Interviewer: The target is a DUF7848 domain-containing protein from Streptomyces.

Target sequence: MFRLREYTIEPDLEPDAEPIAFTGQCAVCGRLGPTGEGGGHLTGWMLAHLRAHPDHLTYREIITRPYRAVPGRWL

Starting minibinder sequence: GPPRPFRIWLPEDSGALVLQLTLTRDPRRGYRATFRASNGASVTAALTPDLKLEIIDDPDDSPDLRAIVLHFARDWLRQVYGIEVVN

Predicted starting complex, target first:
Amino acid sequence: MFRLREYTIEPDLEPDAEPIAFTGQCAVCGRLGPTGEGGGHLTGWMLAHLRAHPDHLTYREIITRPYRAVPGRWL
Amino acid sequence: GPPRPFRIWLPEDSGALVLQLTLTRDPRRGYRATFRASNGASVTAALTPDLKLEIIDDPDDSPDLRAIVLHFARDWLRQVYGIEVVN
């Protein structure tokens, strides 16, 4: 039995994989909005935050993608 | 198309690792990519103004994670933002 094994790193496309997730962040105060699938909720949160804080004009987009390590041949 | 797989050698009893790539787009600071493994290891690369990816945080000094983040962040920047990394 070998101590090392080859693994292939790839995007996780299994049916039960975590989805690609999108989160907005105010670049002025650091507040994070809700995390969700797709990007549609980002605009709503950013507009609501801007309404509450009219001088917070800069926002970040944070996107997270799952990957997996698939075991393969032995060394 | 999908990014090309990346192959590495790990101890045989590593089991399934949950892995995650996070890309942050900041209008002033630019793009940063963090690749994080479920064992707590992480590496962060930043896109420079001249379109090179450079490692900016690698607390475990992991050559494999450095190679992985550079490989997948290059592909993601091209796919999502149309950015061609030059290194």

All structures and changes in binding here are computed, not measured.

Does arginine in place of Ile8, in the binder's first strand, give better affinity than the starting design has?

Designer: No, predicted affinity is poorer. Ile8 makes a backbone hydrogen bond with target Tyr7 and rests against target Ile9. Arginine keeps the bond but loses the Ile9 contact, and binder Pro5 leaves target Thr8. A charged side chain is probably a poor partner for that nonpolar neighbour. The starting design remains the current lead.

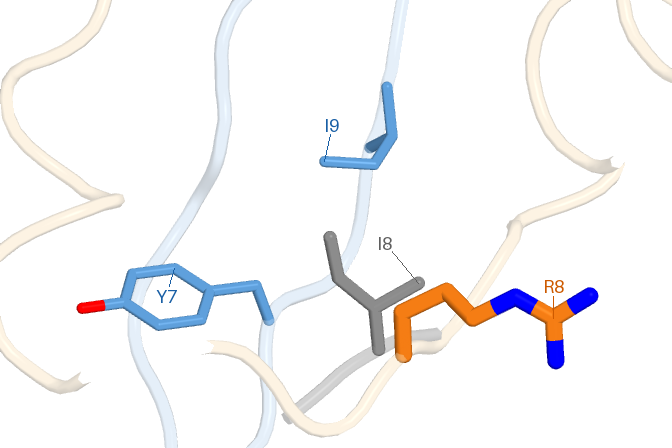
Arginine in place of binder Ile8, with the old side chain gray, the new one orange, and target Tyr7 and Ile9 blue. The close-ups each come from a single predicted structure, whose polar contacts are dashed; the text goes by what most predictions agree on, which may be fewer bonds.

Interviewer: Would glycine in place of Arg7, in the same strand, strengthen the binder's grip?

Designer: Yes, it strengthens predicted binding, and this design becomes the current lead. Arg7 lies against target Glu6, whereas glycine only grazes target Tyr7 and Thr8. The gains come further along the binder: Trp9 meets target Trp74, Pro11 meets target Phe2, and Glu12 adds a hydrogen bond with target Tyr7 involving the backbone. Removing the long side chain may let this stretch settle more closely.

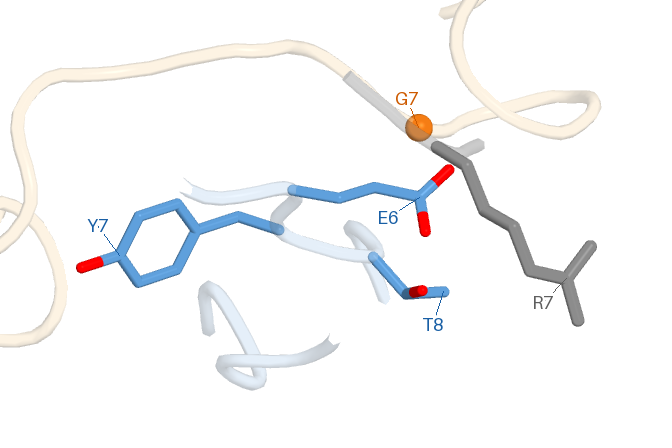
Glycine in place of binder Arg7, with target Glu6, Tyr7 and Thr8.

Interviewer: What would you anticipate from histidine in place of Glu12, in the binder loop after that strand?

Designer: A large decline in predicted binding. Glu12 pairs its backbone with target Arg3, lies against that residue and target Trp74, and bonds to target Tyr7. The histidine design has no reliable placement on the target, so its contacts are unknown. Losing a negative charge beside an arginine is one possible cause.

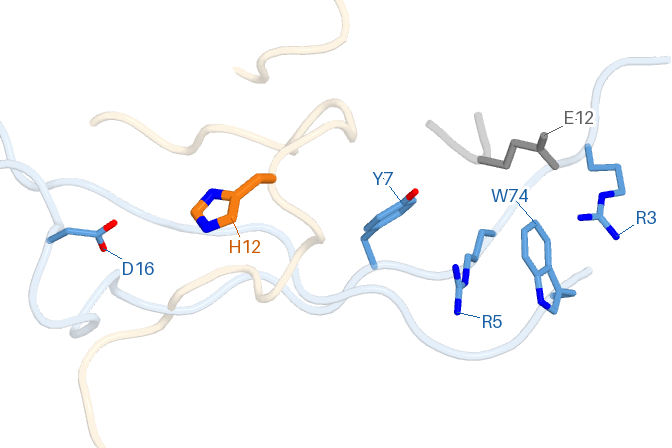
Histidine in place of binder Glu12, overlaid on the earlier pose, with target Arg3, Arg5, Tyr7, Asp16 and Trp74.

Interviewer: Does histidine in place of Leu21, in the binder's second strand, give better affinity than the current lead has?

Designer: No, modelled affinity is far poorer. Leu21 pairs its backbone with target Arg65 and sets its side chain against target Tyr67. With histidine, the bound arrangement is uncertain. I infer that a polar ring is a poor substitute for leucine's hydrocarbon surface here.

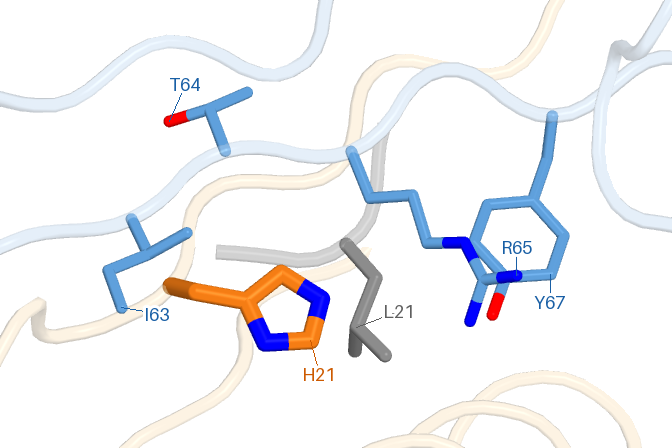
Histidine in place of binder Leu21, overlaid on the earlier pose, with target Ile63, Thr64, Arg65 and Tyr67.

Interviewer: Would tyrosine in place of the binder's loop residue Asp13 tighten the grip?

Designer: No, the predicted grip weakens greatly. Asp13 only brushes target Tyr7, and tyrosine gains a backbone hydrogen bond there. However, binder Glu12 and Ser14 lose their bonds to that same residue, and binder Trp9 leaves target Trp74. Aspartate may support the loop shape that positions its neighbours.

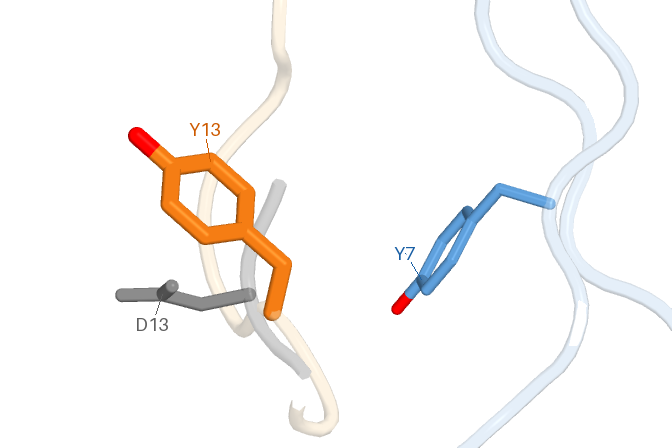
Tyrosine in place of binder Asp13, with target Tyr7.

Interviewer: What do you expect from valine in place of binder Leu21?

Designer: A steep decline in computed binding. No dependable complex emerges to show what becomes of leucine's contacts with target Arg65 and Tyr67. Valine is nonpolar too, but shorter and branched nearer the backbone, so reach and shape appear to matter as well.

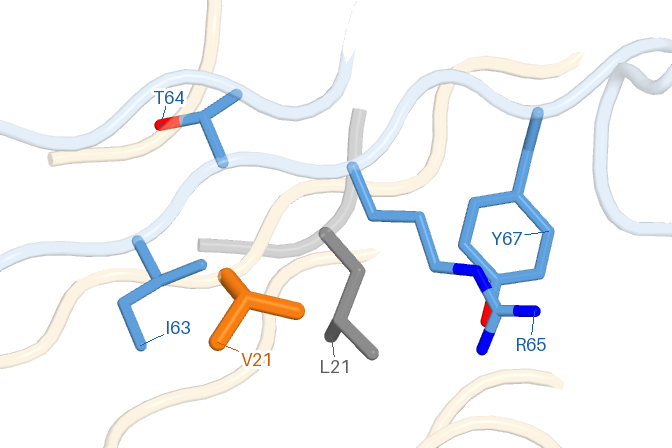
Valine in place of binder Leu21, overlaid on the earlier pose, with target Ile63, Thr64, Arg65 and Tyr67.

Interviewer: Does phenylalanine in place of Ile68, in the binder's helix, improve affinity?

Designer: No, predicted affinity is much poorer. Both side chains touch target Ile9, but the strand pairing changes. Binder Phe6 switches its backbone bond from target Ile9 to Tyr7, while binder Ile8 loses its hold on both. The larger ring seems to push the first strand out of register, so that it lines up with different partners.

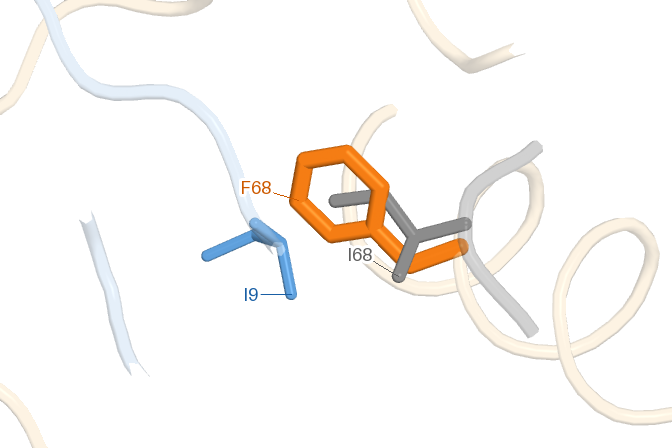
Phenylalanine in place of binder Ile68, with target Ile9.

Interviewer: Would leucine in place of Phe72, also in the helix, strengthen the binder's hold?

Designer: No, it sharply weakens the modelled hold. Phe72 spans the target's Ile9, Pro11 and Tyr67. Leucine reaches only Tyr67, and binder Phe35 loses its own contact with that tyrosine. The broad ring probably fills this hydrophobic patch in a way the smaller side chain cannot.

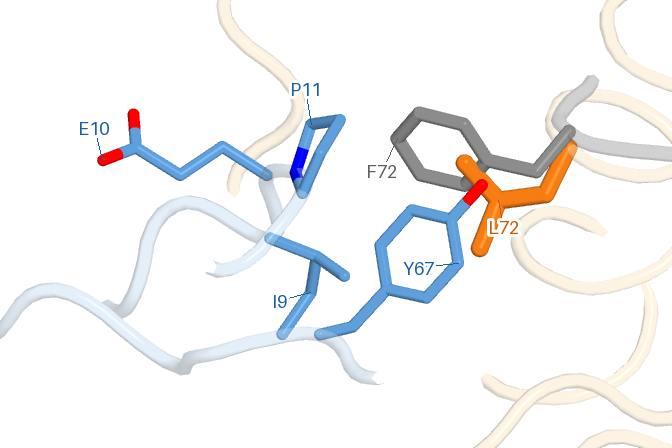
Leucine in place of binder Phe72, with target Ile9, Glu10, Pro11 and Tyr67.

Interviewer: What outcome would you anticipate with aspartate in place of the binder's own Pro11?

Designer: A large predicted decline. This proline ends the first strand and sits against target Phe2. Where the aspartate design would sit is unclear. Proline offers a nonpolar ring and restrains the backbone, and losing either property could be costly.

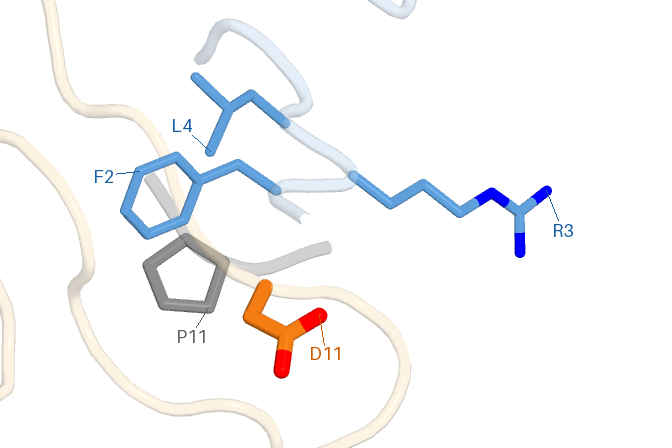
Aspartate in place of binder Pro11, overlaid on the earlier pose, with target Phe2, Arg3 and Leu4.

Interviewer: Does isoleucine in place of binder Phe72 give better affinity than the current lead has?

Designer: No, expected affinity is far poorer. The complex is too uncertain to tell whether any contact with target Ile9, Pro11 or Tyr67 survives. Together with the leucine design, this suggests that the site needs the size or flat face of an aromatic ring.

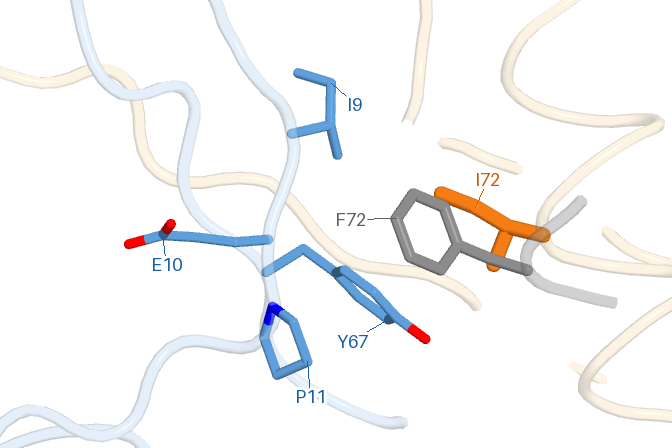
Isoleucine in place of binder Phe72, overlaid on the earlier pose, with target Ile9, Glu10, Pro11 and Tyr67.

Interviewer: Would methionine in place of Thr22, in the binder's second strand, strengthen binding?

Designer: No, predicted binding is much weaker. Threonine hydrogen-bonds to target Thr64. Methionine instead lies against target Ile62 and Thr64, while binder Pro27 comes away from target Thr58 and Tyr59. Accommodating the longer side chain may dislodge the loop beyond this strand.

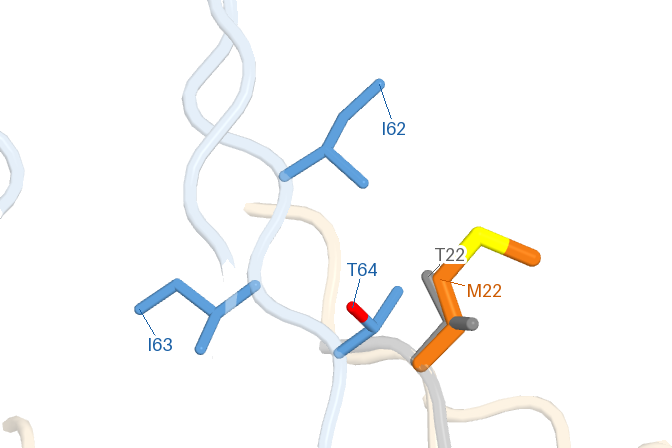
Methionine in place of binder Thr22, with target Ile62, Ile63 and Thr64.

Interviewer: How would binding respond to tryptophan in place of Asp26, at the end of that binder strand?

Designer: With a large decline, as modelled. Asp26 forms a salt bridge with target Arg60. Tryptophan still touches the arginine without pairing charges, and binder Gln20 gains a hydrogen bond to target Glu18. The bulky ring may fit awkwardly, but the contacts alone do not explain so large a drop.

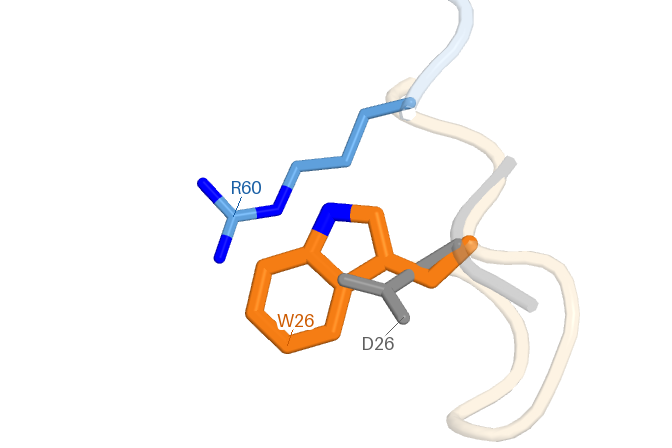
Tryptophan in place of binder Asp26, with target Arg60.

Interviewer: Does tyrosine in place of binder Asp26 give better affinity?

Designer: No, predicted affinity is about equal, so the current lead keeps aspartate. Tyrosine also touches target Arg60 without a salt bridge. Binder Ile8 gains contact with target Tyr7 and binder Pro27 with target Ala27, while binder Trp9 loses target Arg73. A close approach of like charges, binder Arg29 and target Arg60, also disappears. These changes may cancel, and the salt bridge looks dispensable, so its loss alone is unlikely to explain the tryptophan result.

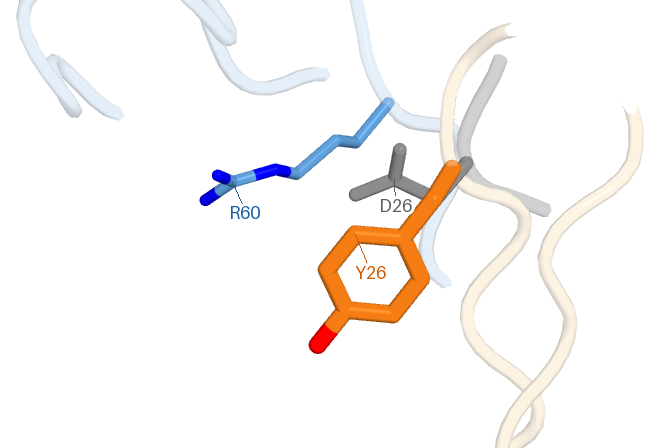
Tyrosine in place of binder Asp26, with target Arg60.

Interviewer: Would glutamate in place of Leu21 strengthen the binder's grip?

Designer: No, the computed grip is far weaker. This design cannot be placed with confidence. Putting a charge where leucine meets target Tyr67 probably carries a cost for shedding water. Alongside histidine and valine, it points to a need for both leucine's shape and its nonpolar character.

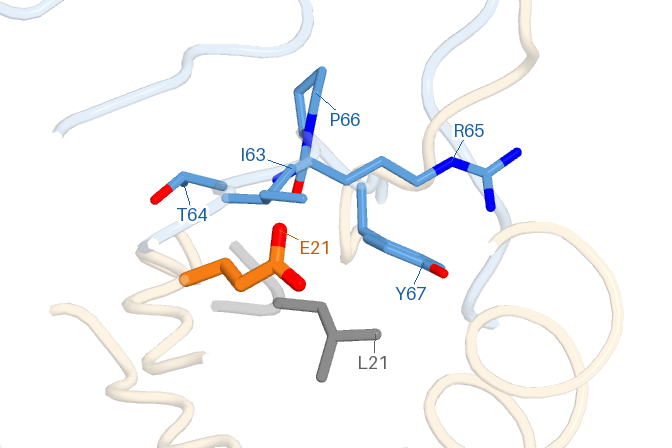
Glutamate in place of binder Leu21, overlaid on the earlier pose, with target Ile63 through Tyr67.

Interviewer: What would you expect from tyrosine in place of Phe35, in the binder's third strand?

Designer: A large fall in predicted binding. Phe35 touches target Ile9 and Tyr67. Tyrosine keeps only the latter contact, and binder Ser14 loses its hydrogen bond to target Tyr7. The added hydroxyl may be hard to accommodate in this closely packed hydrophobic cluster.

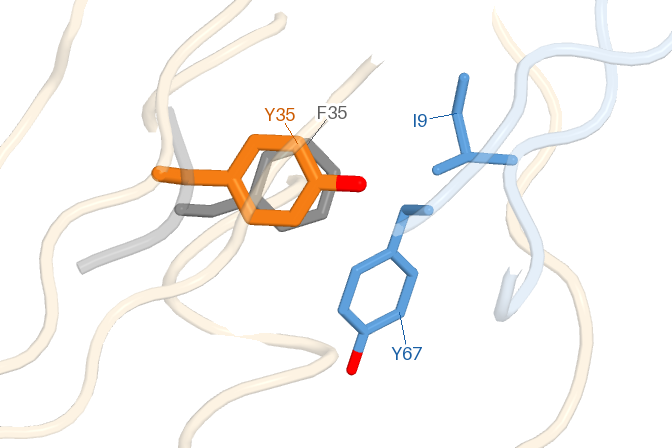
Tyrosine in place of binder Phe35, with target Ile9 and Tyr67.

Interviewer: Does valine in place of binder Asp13 improve on the current lead's affinity?

Designer: No, modelled affinity is much poorer. Like aspartate, valine hardly meets target Tyr7. Yet the losses match those with tyrosine at this position: binder Glu12 and Ser14 no longer bond to target Tyr7, and binder Trp9 parts from target Trp74. Such different replacements causing the same losses supports a loop-shaping role for aspartate.

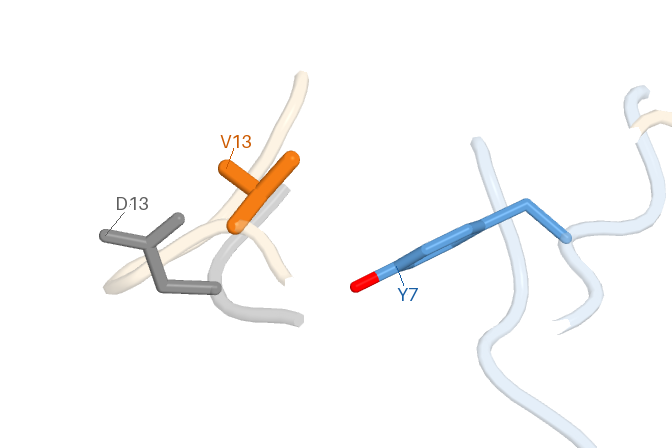
Valine in place of binder Asp13, with target Tyr7.

Interviewer: Would leucine in place of Trp76, in the binder's helix, strengthen the grip?

Designer: Yes, it strengthens predicted binding, and this design, which retains Gly7, becomes the current lead. Tryptophan lies against target Ile63 and Arg65, while leucine keeps only Ile63. Binder Asp75 now forms a salt bridge with that arginine, and binder Val80 reaches target Phe22. Binder Thr22 trades its hydrogen bond to target Thr64 for simple contact. The smaller side chain may give its helix neighbours room to engage.

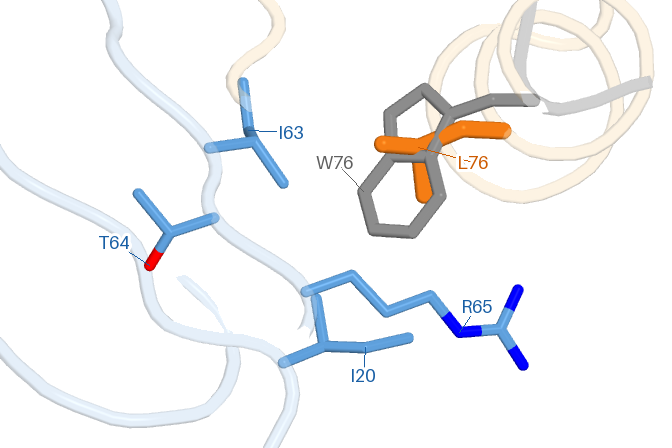
Leucine in place of binder Trp76, with target Ile20, Ile63, Thr64 and Arg65.

Interviewer: What do you anticipate from glutamate in place of Gln79, further along the binder's helix?

Designer: Essentially no change in predicted binding, so the edit is not carried forward. Glutamine's hydrogen bond to target Arg65 becomes a salt bridge, but binder Asp75 loses its own bridge to that arginine, and binder Phe72 loses target Pro11. The arginine seems merely to exchange acidic partners.

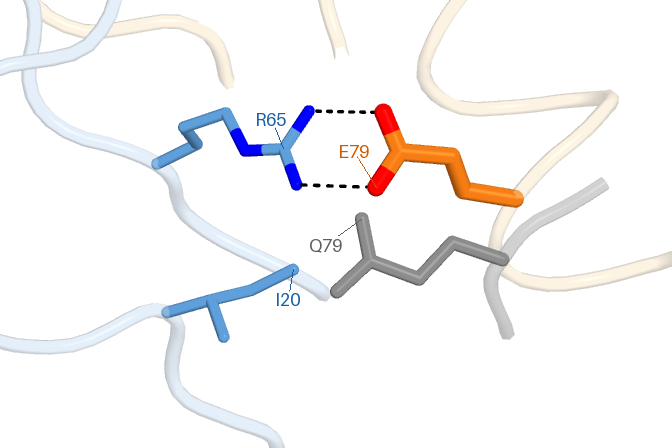
Glutamate in place of binder Gln79, with target Ile20 and Arg65.

Interviewer: Does glutamate in place of Leu19, in the binder's second strand, give better affinity?

Designer: No, computed affinity is far poorer. Leu19 nestles among target Ile9, Tyr67, Arg68 and Ala69. Glutamate keeps the backbone bond to Tyr67 but loses Ile9 and Arg68. Binder Ile8, Trp9 and Ser14 also lose contacts, although binder Leu76 gains target Arg65 and binder Tyr81 settles against target Glu61. The charge probably disrupts the hydrophobic cluster around target Ile9.

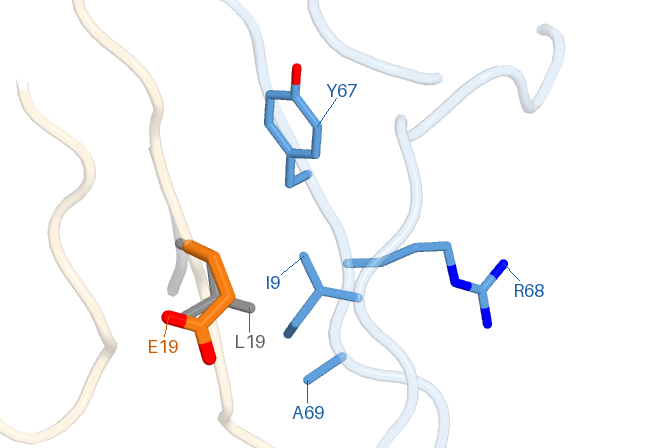
Glutamate in place of binder Leu19, with target Ile9, Tyr67, Arg68 and Ala69.

Interviewer: Which design is best overall?

Designer: The one with glycine in place of Arg7 and leucine in place of Trp76. Its predicted binding is far better than the starting design's, and its interface is modelled with confidence.

Final sequence: GPPRPFGIWLPEDSGALVLQLTLTRDPRRGYRATFRASNGASVTAALTPDLKLEIIDDPDDSPDLRAIVLHFARDLLRQVYGIEVVN

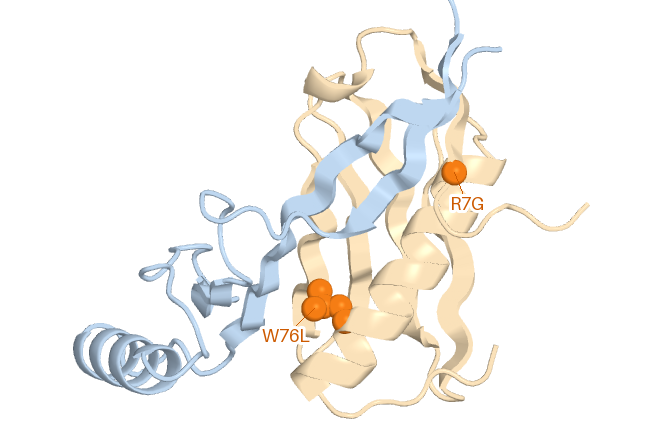
The whole final complex, with the target pale blue, the binder pale orange, and the edited positions, Gly7 and Leu76, as orange spheres.

Interviewer: What does this target want from a binder?

Designer: The predictions favor backbone pairing along two target stretches. Binder Phe6, Ile8, Leu10 and Glu12 pair with target Ile9, Tyr7, Arg5 and Arg3, while binder Leu19, Leu21, Leu23 and Arg25 pair with target Tyr67, Arg65, Ile63 and Glu61.

Around target Ile9 and Tyr67, they favor closely fitted nonpolar side chains on the binder: isoleucine at 8 and 68, leucine at 19 and 21, and phenylalanine at 35 and 72. Added charge, added polarity and even other hydrophobic shapes fare poorly where tried.

Elsewhere on the binder, they favor glycine at 7 and leucine at 76, with Asp75 and Gln79 as polar partners for target Arg65. They also favor keeping binder Pro11, Glu12, Asp13 and Thr22, even though Asp13 scarcely meets the target. Position 26 accepts aspartate or tyrosine, but tryptophan is best avoided. So are edits that keep or add a local contact at the expense of the strand register or the loop's hydrogen bonds to target Tyr7.